Side-chain changes in a nanobody against an archaeal PaREP1/PaREP8 protein

The starting design was a 114-residue nanobody, modelled against a largely helical surface of a PaREP1/PaREP8 family protein from Thermoproteaceae. The target sequence may represent a single domain.

Target: MDIKYSREELALFASGYGVVTAIRQLAKTMASPAKCGVYISAVDMYRIAERLGIAAMPRNDRQWFFEEVMKTAFDAEKLPQLLAELRQLVKSRLEELSALTRQYPRSGRFLEWSLNRGQELLRRIDDVERAYMRFLSYKAKL

Starting nanobody: QVQLVESGGGLVQAEGSLRLSCLVSGDTGFILNMGWYRQAPGKQREFVARIVGSSDTKYADSVRGRFTISKDNSKKTLYLQMGSLQPEDTAVYYCRLLGPGSYWGQGTQVTVSS

Structure prediction before any mutation:
């Protein structure tokens, strides 16, 4: 390993704080229609949580609920499965948008904007996964 | 701010049992990686047990099979069930939460008489 981390950085990786930060950013993005492009409802996330056996009930706003579900999955060691389910949902919604772009060419510019934002959502999901893999690598060293 | 408060310590006879609790208060955001440490008089603080998430546990060899760590996220409380206590388990027991720094409780005294 060529990269040397400070003692504080190693403790931070092992704590899972980086994963929680990435989860918060993803939840914020998913809850913002102006930033998301692809709509993910509280019901969508609730159904994912239900399939994974994660006890979470929709309360307060969508951002809080998305964050709560993902943090609960992280605590229950089910975060990879949740991210996989979420990635598939986003990809499915992107395919629907792509079909609409072909069907309604005059609306293509707004739909292309939506497609670009959905690709950003996929990148946010990747950010959480990378943070999680780093956490796994370092938690055992404590 | 984050605060950890241990309780449940006390005097117990050898072969007895105690259950320690650690209440986490303040805006932690998330409690994931927690553990118990102990410090006997004249010794350095030593690892006892830790839990990551719901079920990823590790124990010091000296307590394996006798102590059980658990966590109740709804109550923001970490537990240590201590069984088959021996005089060498006498120490101040500390709760730890790993985060953007380490958070420690004030400690609770456990004394095991022979």
């Amino acid at each position: 390993m060529d990269i040397k981390y400070s003692r504080e950085e190693l403790a931070l990786f092992a704590s899972g704080y980086g994963v929680v930060t990435a989860i918060r950013q993803l939840a914020k993005t998913m809850a913002s229609p102006a930033k998301c492009g692809v709509y993910i409802s509280a019901v969508d996330m609730y159904r994912i949580a239900e399939r994974l056996g994660i006890a979470a009930m929709p309360r307060n706003d969508r951002q809080w609920f998305f964050e709560e579900v993902m943090k609960t999955a992280f605590d229950a060691e089910k975060l990879p499965q949740l991210l996989a389910e979420l990635r598939q949902l986003v990809k499915s919604r992107l395919e629907e948008l792509s079909a609409l772009t072909r069907q309604y060419p005059r609306s293509g510019r707004f739909l292309e904007w939506s497609l670009n934002r959905g690709q950003e959502l996929l990148r946010r999901i990747d950010d959480v996964e990378r943070a999680y893999m780093r956490f796994l690598s370092y938690k055992a060293k404590l | 701010q984050v605060q950890l408060v241990e309780s449940g310590g006390g005097l117990v006879q050898a072969e007895g049992s105690l259950r320690l609790s650690c209440l986490v208060s303040g805006d932690t955001g998330f409690i994931l990686n927690m553990g118990w440490y102990r410090q006997a008089p004249g010794k350095q603080r030593e690892f006892v047990a830790r839990i990551v998430g719901s079920s990823d546990t590790k124990y010091a060899d000296s307590v394996r099979g006798r102590f059980t760590i658990s966590k109740d996220n709804s109550k923001k409380t970490l537990y240590l069930q201590m069984g088959s206590l021996q005089p060498e388990d006498t120490a101040v027991y500390y709760c730890r939460l790993l985060g953007p720094g380490s958070y420690w409780g004030q400690g609770t005294q456990v004394t095991v008489s022979s």

Residues are numbered sequentially along each chain, without an antibody numbering scheme. In the binder's CDR1, F30 and L32 lay against a hydrophobic patch formed by target V20, F74 and F135. In CDR2, S54 hydrogen-bonded to target D75, as did framework N73, and D56 formed a salt bridge with target K139. Binder K71 paired with target D75 as well. In CDR3, L98 and P100 covered the target stretch from A14 to Y17.

All structures and binding effects here are model predictions, and experiments might show otherwise. Every change was made in the binder, and each variant was built on and compared with the reference, meaning the best design up to that point.

1. G29W/F30R altered CDR1, where G29 had grazed target K71 and F30 had rested on target V20, K71 and F74. Against the reference, the prediction read: worse. No reliable pose emerged. A charged arginine may have suited the hydrophobic patch poorly, but the bulky tryptophan could also have been responsible.

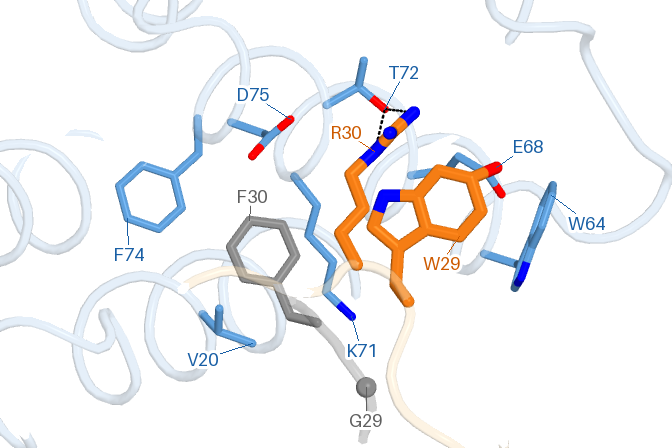
G29W/F30R near target V20, K71, F74 and D75, with old side chains in gray, new ones in orange and target residues in blue. The close-ups each come from a single predicted structure, whose polar contacts are dashed; some don't hold up in repeat predictions, and the text doesn't count them.

2. P100Q replaced the CDR3 proline that lay against target Y17. The model's guess was that it weakened binding. The variant could not be placed with confidence. Proline restricts a loop's backbone, and this version of CDR3 may have depended on that stiffness.

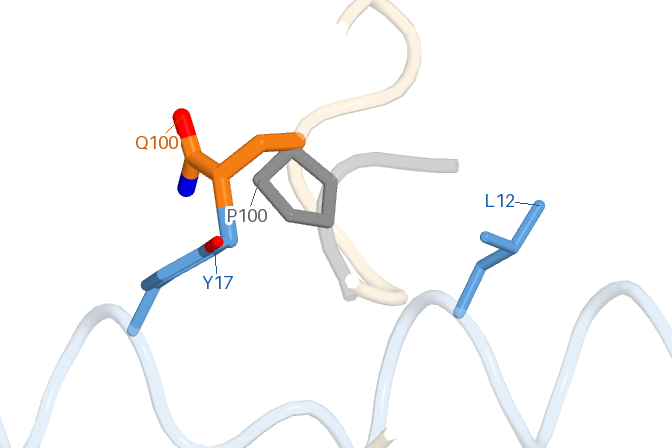
P100Q beside target L12 and Y17.

3. F30L/V52Y changed the residue on target V20, K71 and F74 and the CDR2 residue on target F135. Predicted binding trailed that of the reference. With no dependable pose, the smaller side chain at 30 and the much larger one at 52 both remained suspects.

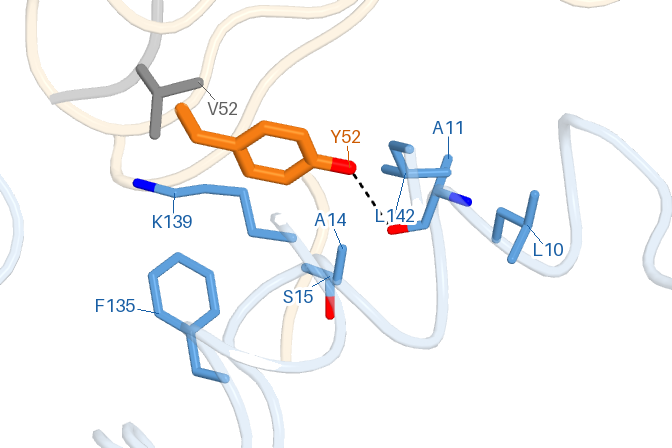
V52Y among target A14, F135, K139 and L142.

4. F30Y added a hydroxyl to the ring that met target V20, K71 and F74. With this change, the binder was expected to bind less well. Its placement was uncertain. Burying a hydroxyl is costly without a hydrogen-bond partner, and the starting arrangement may have offered none.

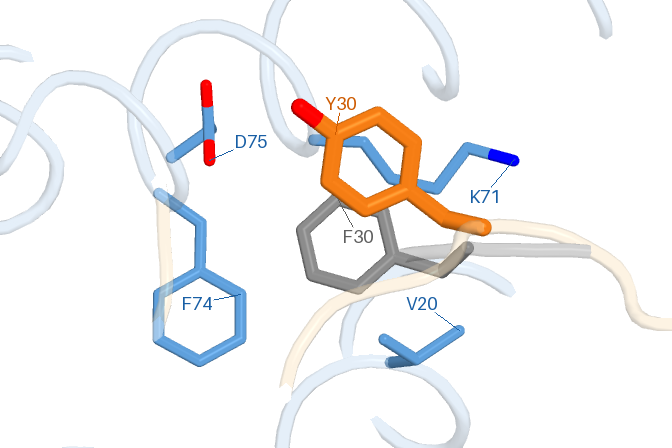
F30Y with target V20, K71, F74 and D75.

5. L98D put an acid in place of the CDR3 leucine that touched target A14, S15 and L142. The computed comparison with the reference came out worse. No convincing pose was found. A carboxylate probably lost more by shedding water than this mostly nonpolar site could repay.

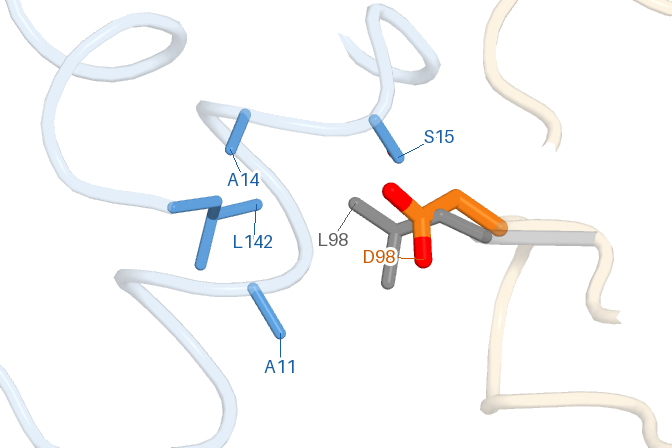
L98D, overlaid on the reference pose, near target A11, A14, S15 and L142.

6. K58L/P100S changed a CDR2 lysine with no steady target contact and the proline on target Y17. The forecast was for weaker binding, and the pose was unresolved. Loss of the proline may again have loosened the loop, although K58L could have contributed.

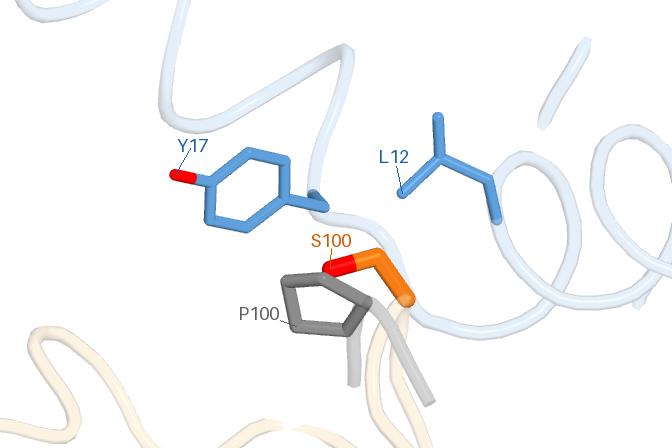
P100S, overlaid on the reference pose, beside target L12 and Y17.

7. L32T/L98R replaced one leucine on target F74 and F135 and another on target A14, S15 and L142. Modelled binding fell short of the reference. The model settled on no clear arrangement. Both changes brought polar groups to largely hydrophobic contacts, so either might have been costly.

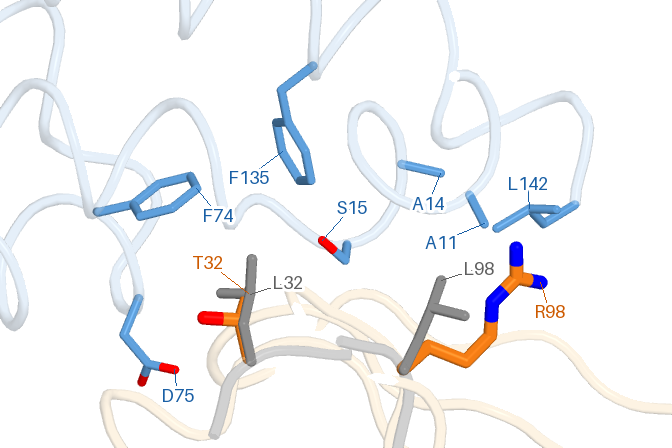
L32T/L98R, overlaid on the reference pose, with target A14, S15, F74, F135 and L142.

8. N33L/G53R changed a CDR1 asparagine that hydrogen-bonded to the backbone of target A14 and a CDR2 glycine that just reached target D75. So altered, the binder was predicted to bind worse. No trustworthy pose resulted, leaving it unclear whether the loss of the amide or the added charge mattered more.

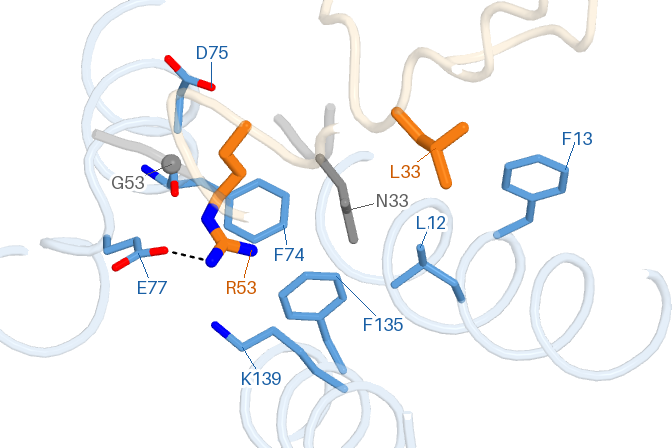
N33L/G53R with target F74, D75, E77, F135 and K139.

9. G53M gave a long, uncharged side chain to the glycine at the edge of target D75. Against the reference, the prediction read: better. M53 packed against target F74, D75, E77, F135 and K139. Binder V52 also reached target K139, S55 gained a hydrogen bond to target E77, and D56 no longer sat near that like charge. The flexible methionine probably filled space that glycine had left empty. This variant became the reference.

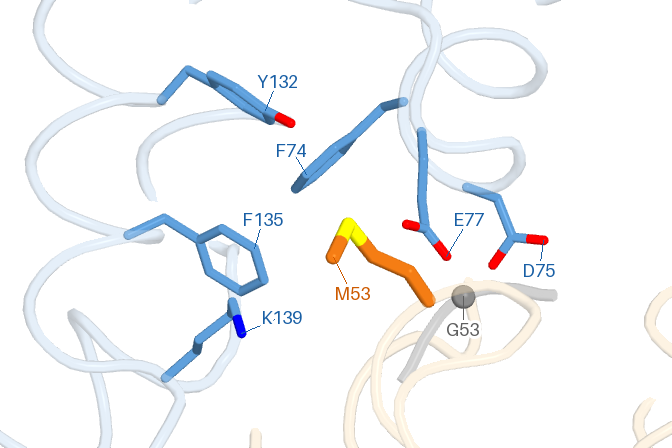
G53M among target F74, D75, E77, F135 and K139.

10. G99W enlarged a CDR3 glycine whose backbone hydrogen-bonded to target S15. The model's guess was that binding weakened. The binder adopted a different pose, with W99 against target F13 and Y17 and its backbone bonded to Y17. The large ring may not have fitted the existing arrangement of this loop, so the change was not kept.

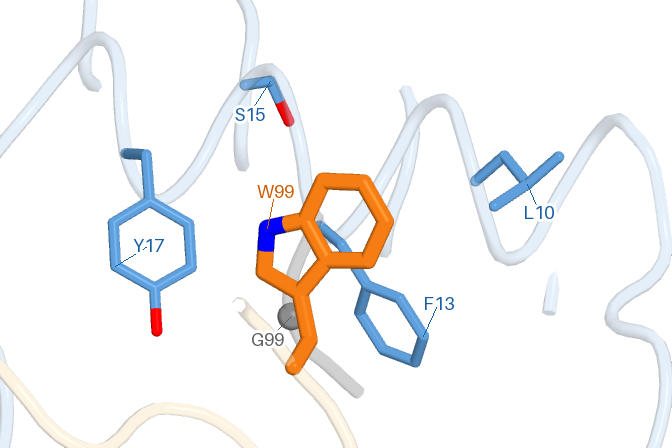
G99W with target L10, F13, S15 and Y17.

11. V52I/L98H changed the valine on target F135 and K139 and the leucine then touching target A11, A14, S15 and L142. Predicted binding surpassed that of the reference. I52 kept the valine's partners, while H98 rested on target A11. Binder R96 gained a salt bridge to target E8 and N33 a hydrogen bond to the backbone of target A11, although K58 came near the like-charged target R7. A small resettling along this helix may explain the gain, which could not be assigned to either change alone. Both were carried forward.

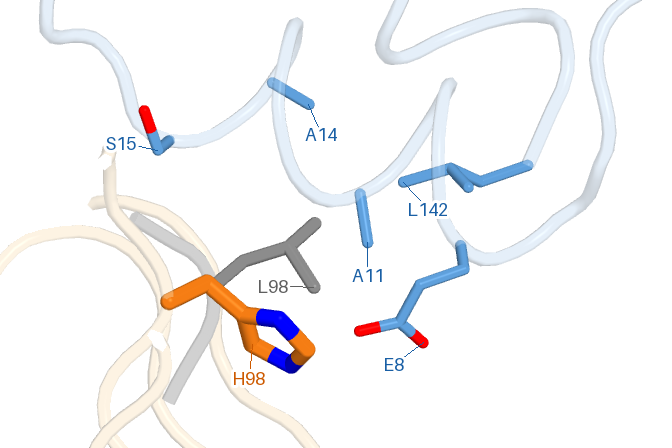
L98H near target E8, A11, A14, S15 and L142.

12. G99W/P100Q changed the glycine, now lightly touching target L12 and S15, and the proline on target Y17. With both in place, the binder was expected to bind better. W99 lay against target Y17 and V20 and made a backbone hydrogen bond to S15. Q100 both packed against and hydrogen-bonded to target Y17, and binder N33 gained contact with target S15. Each change had fared worse alone in an earlier design. Removing the proline may have let the loop seat the tryptophan, or the intervening changes may have prepared the site. The pair entered the reference.

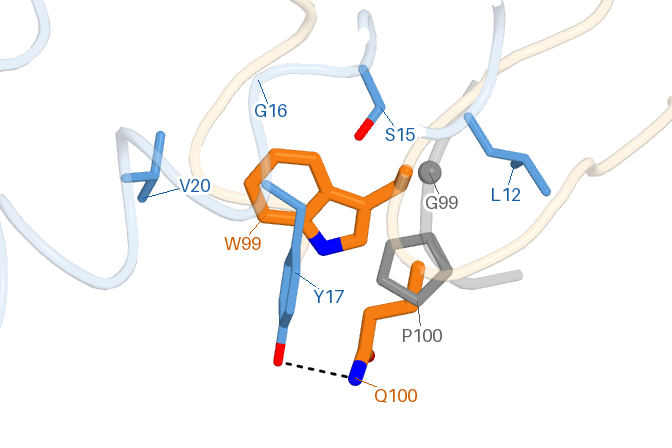
G99W/P100Q with target L12, S15, G16, Y17 and V20.

13. F30Y/S54R changed the phenylalanine, by now on target K71 and D75, and the serine that hydrogen-bonded to the backbone of target D75 and to E77. The computed comparison came out about even. Y30 hydrogen-bonded to target E68 and T72, perhaps the partners its hydroxyl had lacked in variant 4. R54 kept backbone bonding to target D75 and packed against D75 and A76. Binder L32 traded target F135 for G16, and S55 lost its bond to target E77. Gains and losses apparently cancelled, and the reference stayed.

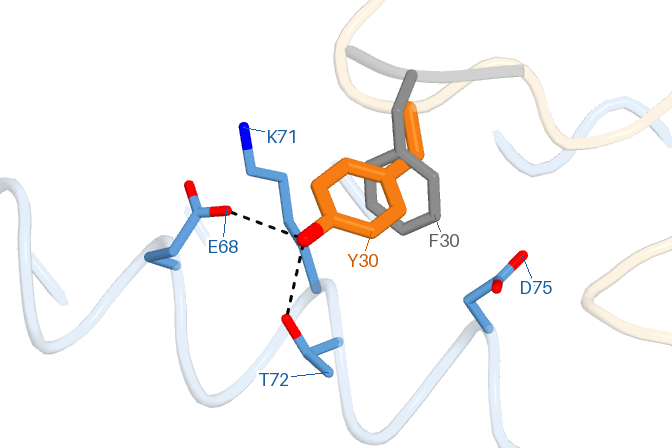
F30Y with target E68, K71, T72 and D75.

14. W99E put an acid in place of the tryptophan that covered target Y17 and V20 and bonded through its backbone to S15. The forecast was for weaker binding. E99 kept the backbone bond but lost the packing, and binder N33 lost contact with target S15. Relief of the like-charge approach between binder K58 and target R7 did not compensate. This single change suggested that the ring itself contributed in the reference.

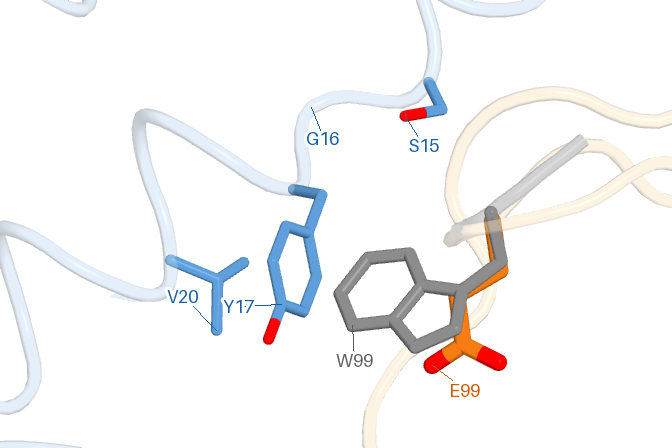
W99E beside target S15, G16, Y17 and V20.

15. D27E/S54D lengthened a CDR1 acid with no steady target contact and replaced the serine bonded to target D75 and E77. Modelled binding fell far below that of the reference. No credible pose remained. Repulsion between D54 and the two target acids was the likeliest cause, though it was not tested alone.

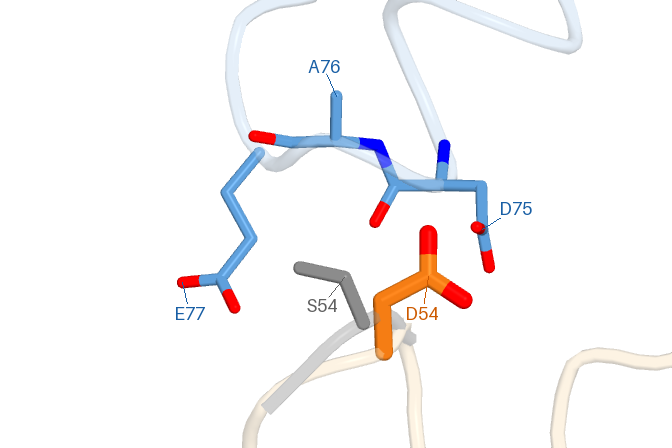
S54D, overlaid on the reference pose, near target D75, A76 and E77.

16. S54E/R96S changed the same serine at target D75 and E77, along with the CDR3 arginine paired with target E8. With these changes, the binder was predicted to bind far worse. It could not be positioned reliably. An acid at 54 again accompanied a large loss, consistent with repulsion, but the salt-bridging arginine had also been removed.

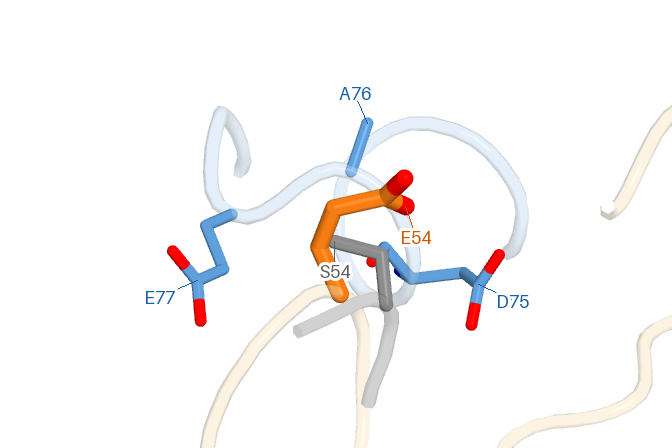
S54E near target D75, A76 and E77.

17. L32Y/N33F changed the leucine on target F74, D75 and F135 and the asparagine that touched target S15 and bonded to the backbone of A11 and A14. Against the reference, the prediction read: equivalent. Y32 packed against target V20, F74 and D75 and hydrogen-bonded to the backbone of target K71. F33 covered target A11, A14, S15 and L142, while binder I52 lost contact with target F135. New packing seemed to offset the lost interactions, and the reference was retained.

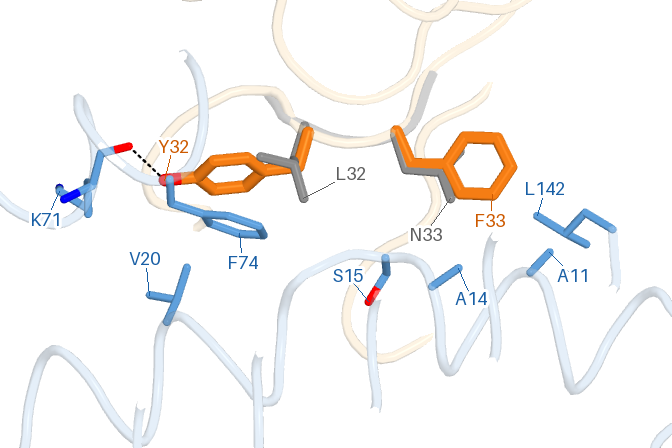
L32Y/N33F with target A11, A14, S15, V20, K71, F74 and L142.

18. G29R/I52L changed a glycine that brushed target R24 and K71 and the isoleucine on target F135 and K139. The model's guess was that binding weakened greatly. No well-defined pose was obtained. R29 may have been repelled by the two basic target residues, or leucine may have fitted less well than the beta-branched valine and isoleucine.

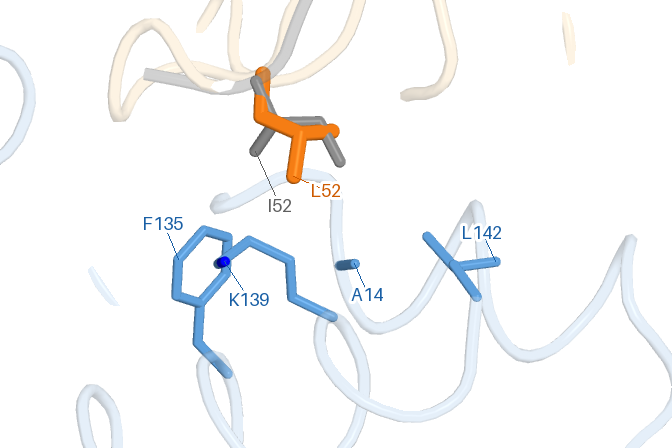
I52L, overlaid on the reference pose, with target A14, F135, K139 and L142.

The best design overall was variant 12, carrying V52I/G53M/L98H/G99W/P100Q. Its predicted binding was far better than that of the starting design, and its modelled interface was moderately confident.

Final nanobody: QVQLVESGGGLVQAEGSLRLSCLVSGDTGFILNMGWYRQAPGKQREFVARIIMSSDTKYADSVRGRFTISKDNSKKTLYLQMGSLQPEDTAVYYCRLHWQGSYWGQGTQVTVSS

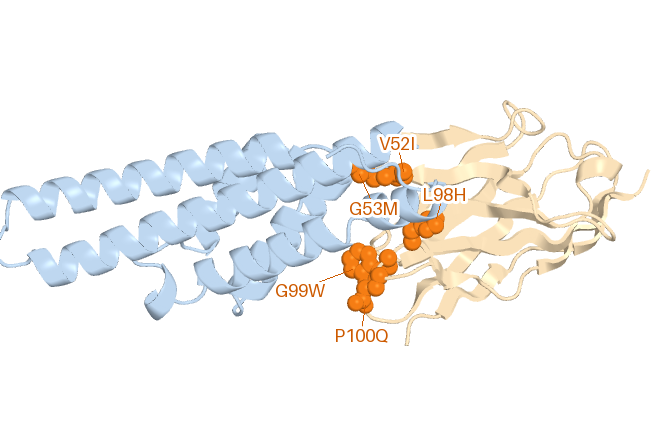
The final complex, with the target in pale blue, the binder in pale orange and side chains that differ from the start as orange spheres.

For this target, the predictions favored hydrophobic cover of target F74, F135 and the neighboring K139, supplied by binder L32, a beta-branched residue at 52 and methionine at 53. Target Y17 and V20 suited tryptophan at binder position 99, when accompanied by Q100 and the earlier changes. Histidine at 98, introduced with I52, fitted over target A11 and S15. Around these contacts, the favored design placed hydrogen-bonding groups at target D75 and E77 (binder S54, S55 and N73) and complementary charges at target D75, E8 and K139 (binder K71, R96 and D56). In the later design, positions 30, 32 and 33 accepted alternative aromatic residues in paired changes, without a net gain.

The predictions argued against acids at binder positions 98 and 99 and, from paired changes only, against acids at 54, bulky residues at 29, and leucine or tyrosine at 52. They also favored judging 99 and 100 in context, since changes that fared worse separately in earlier designs fared better together in a later one.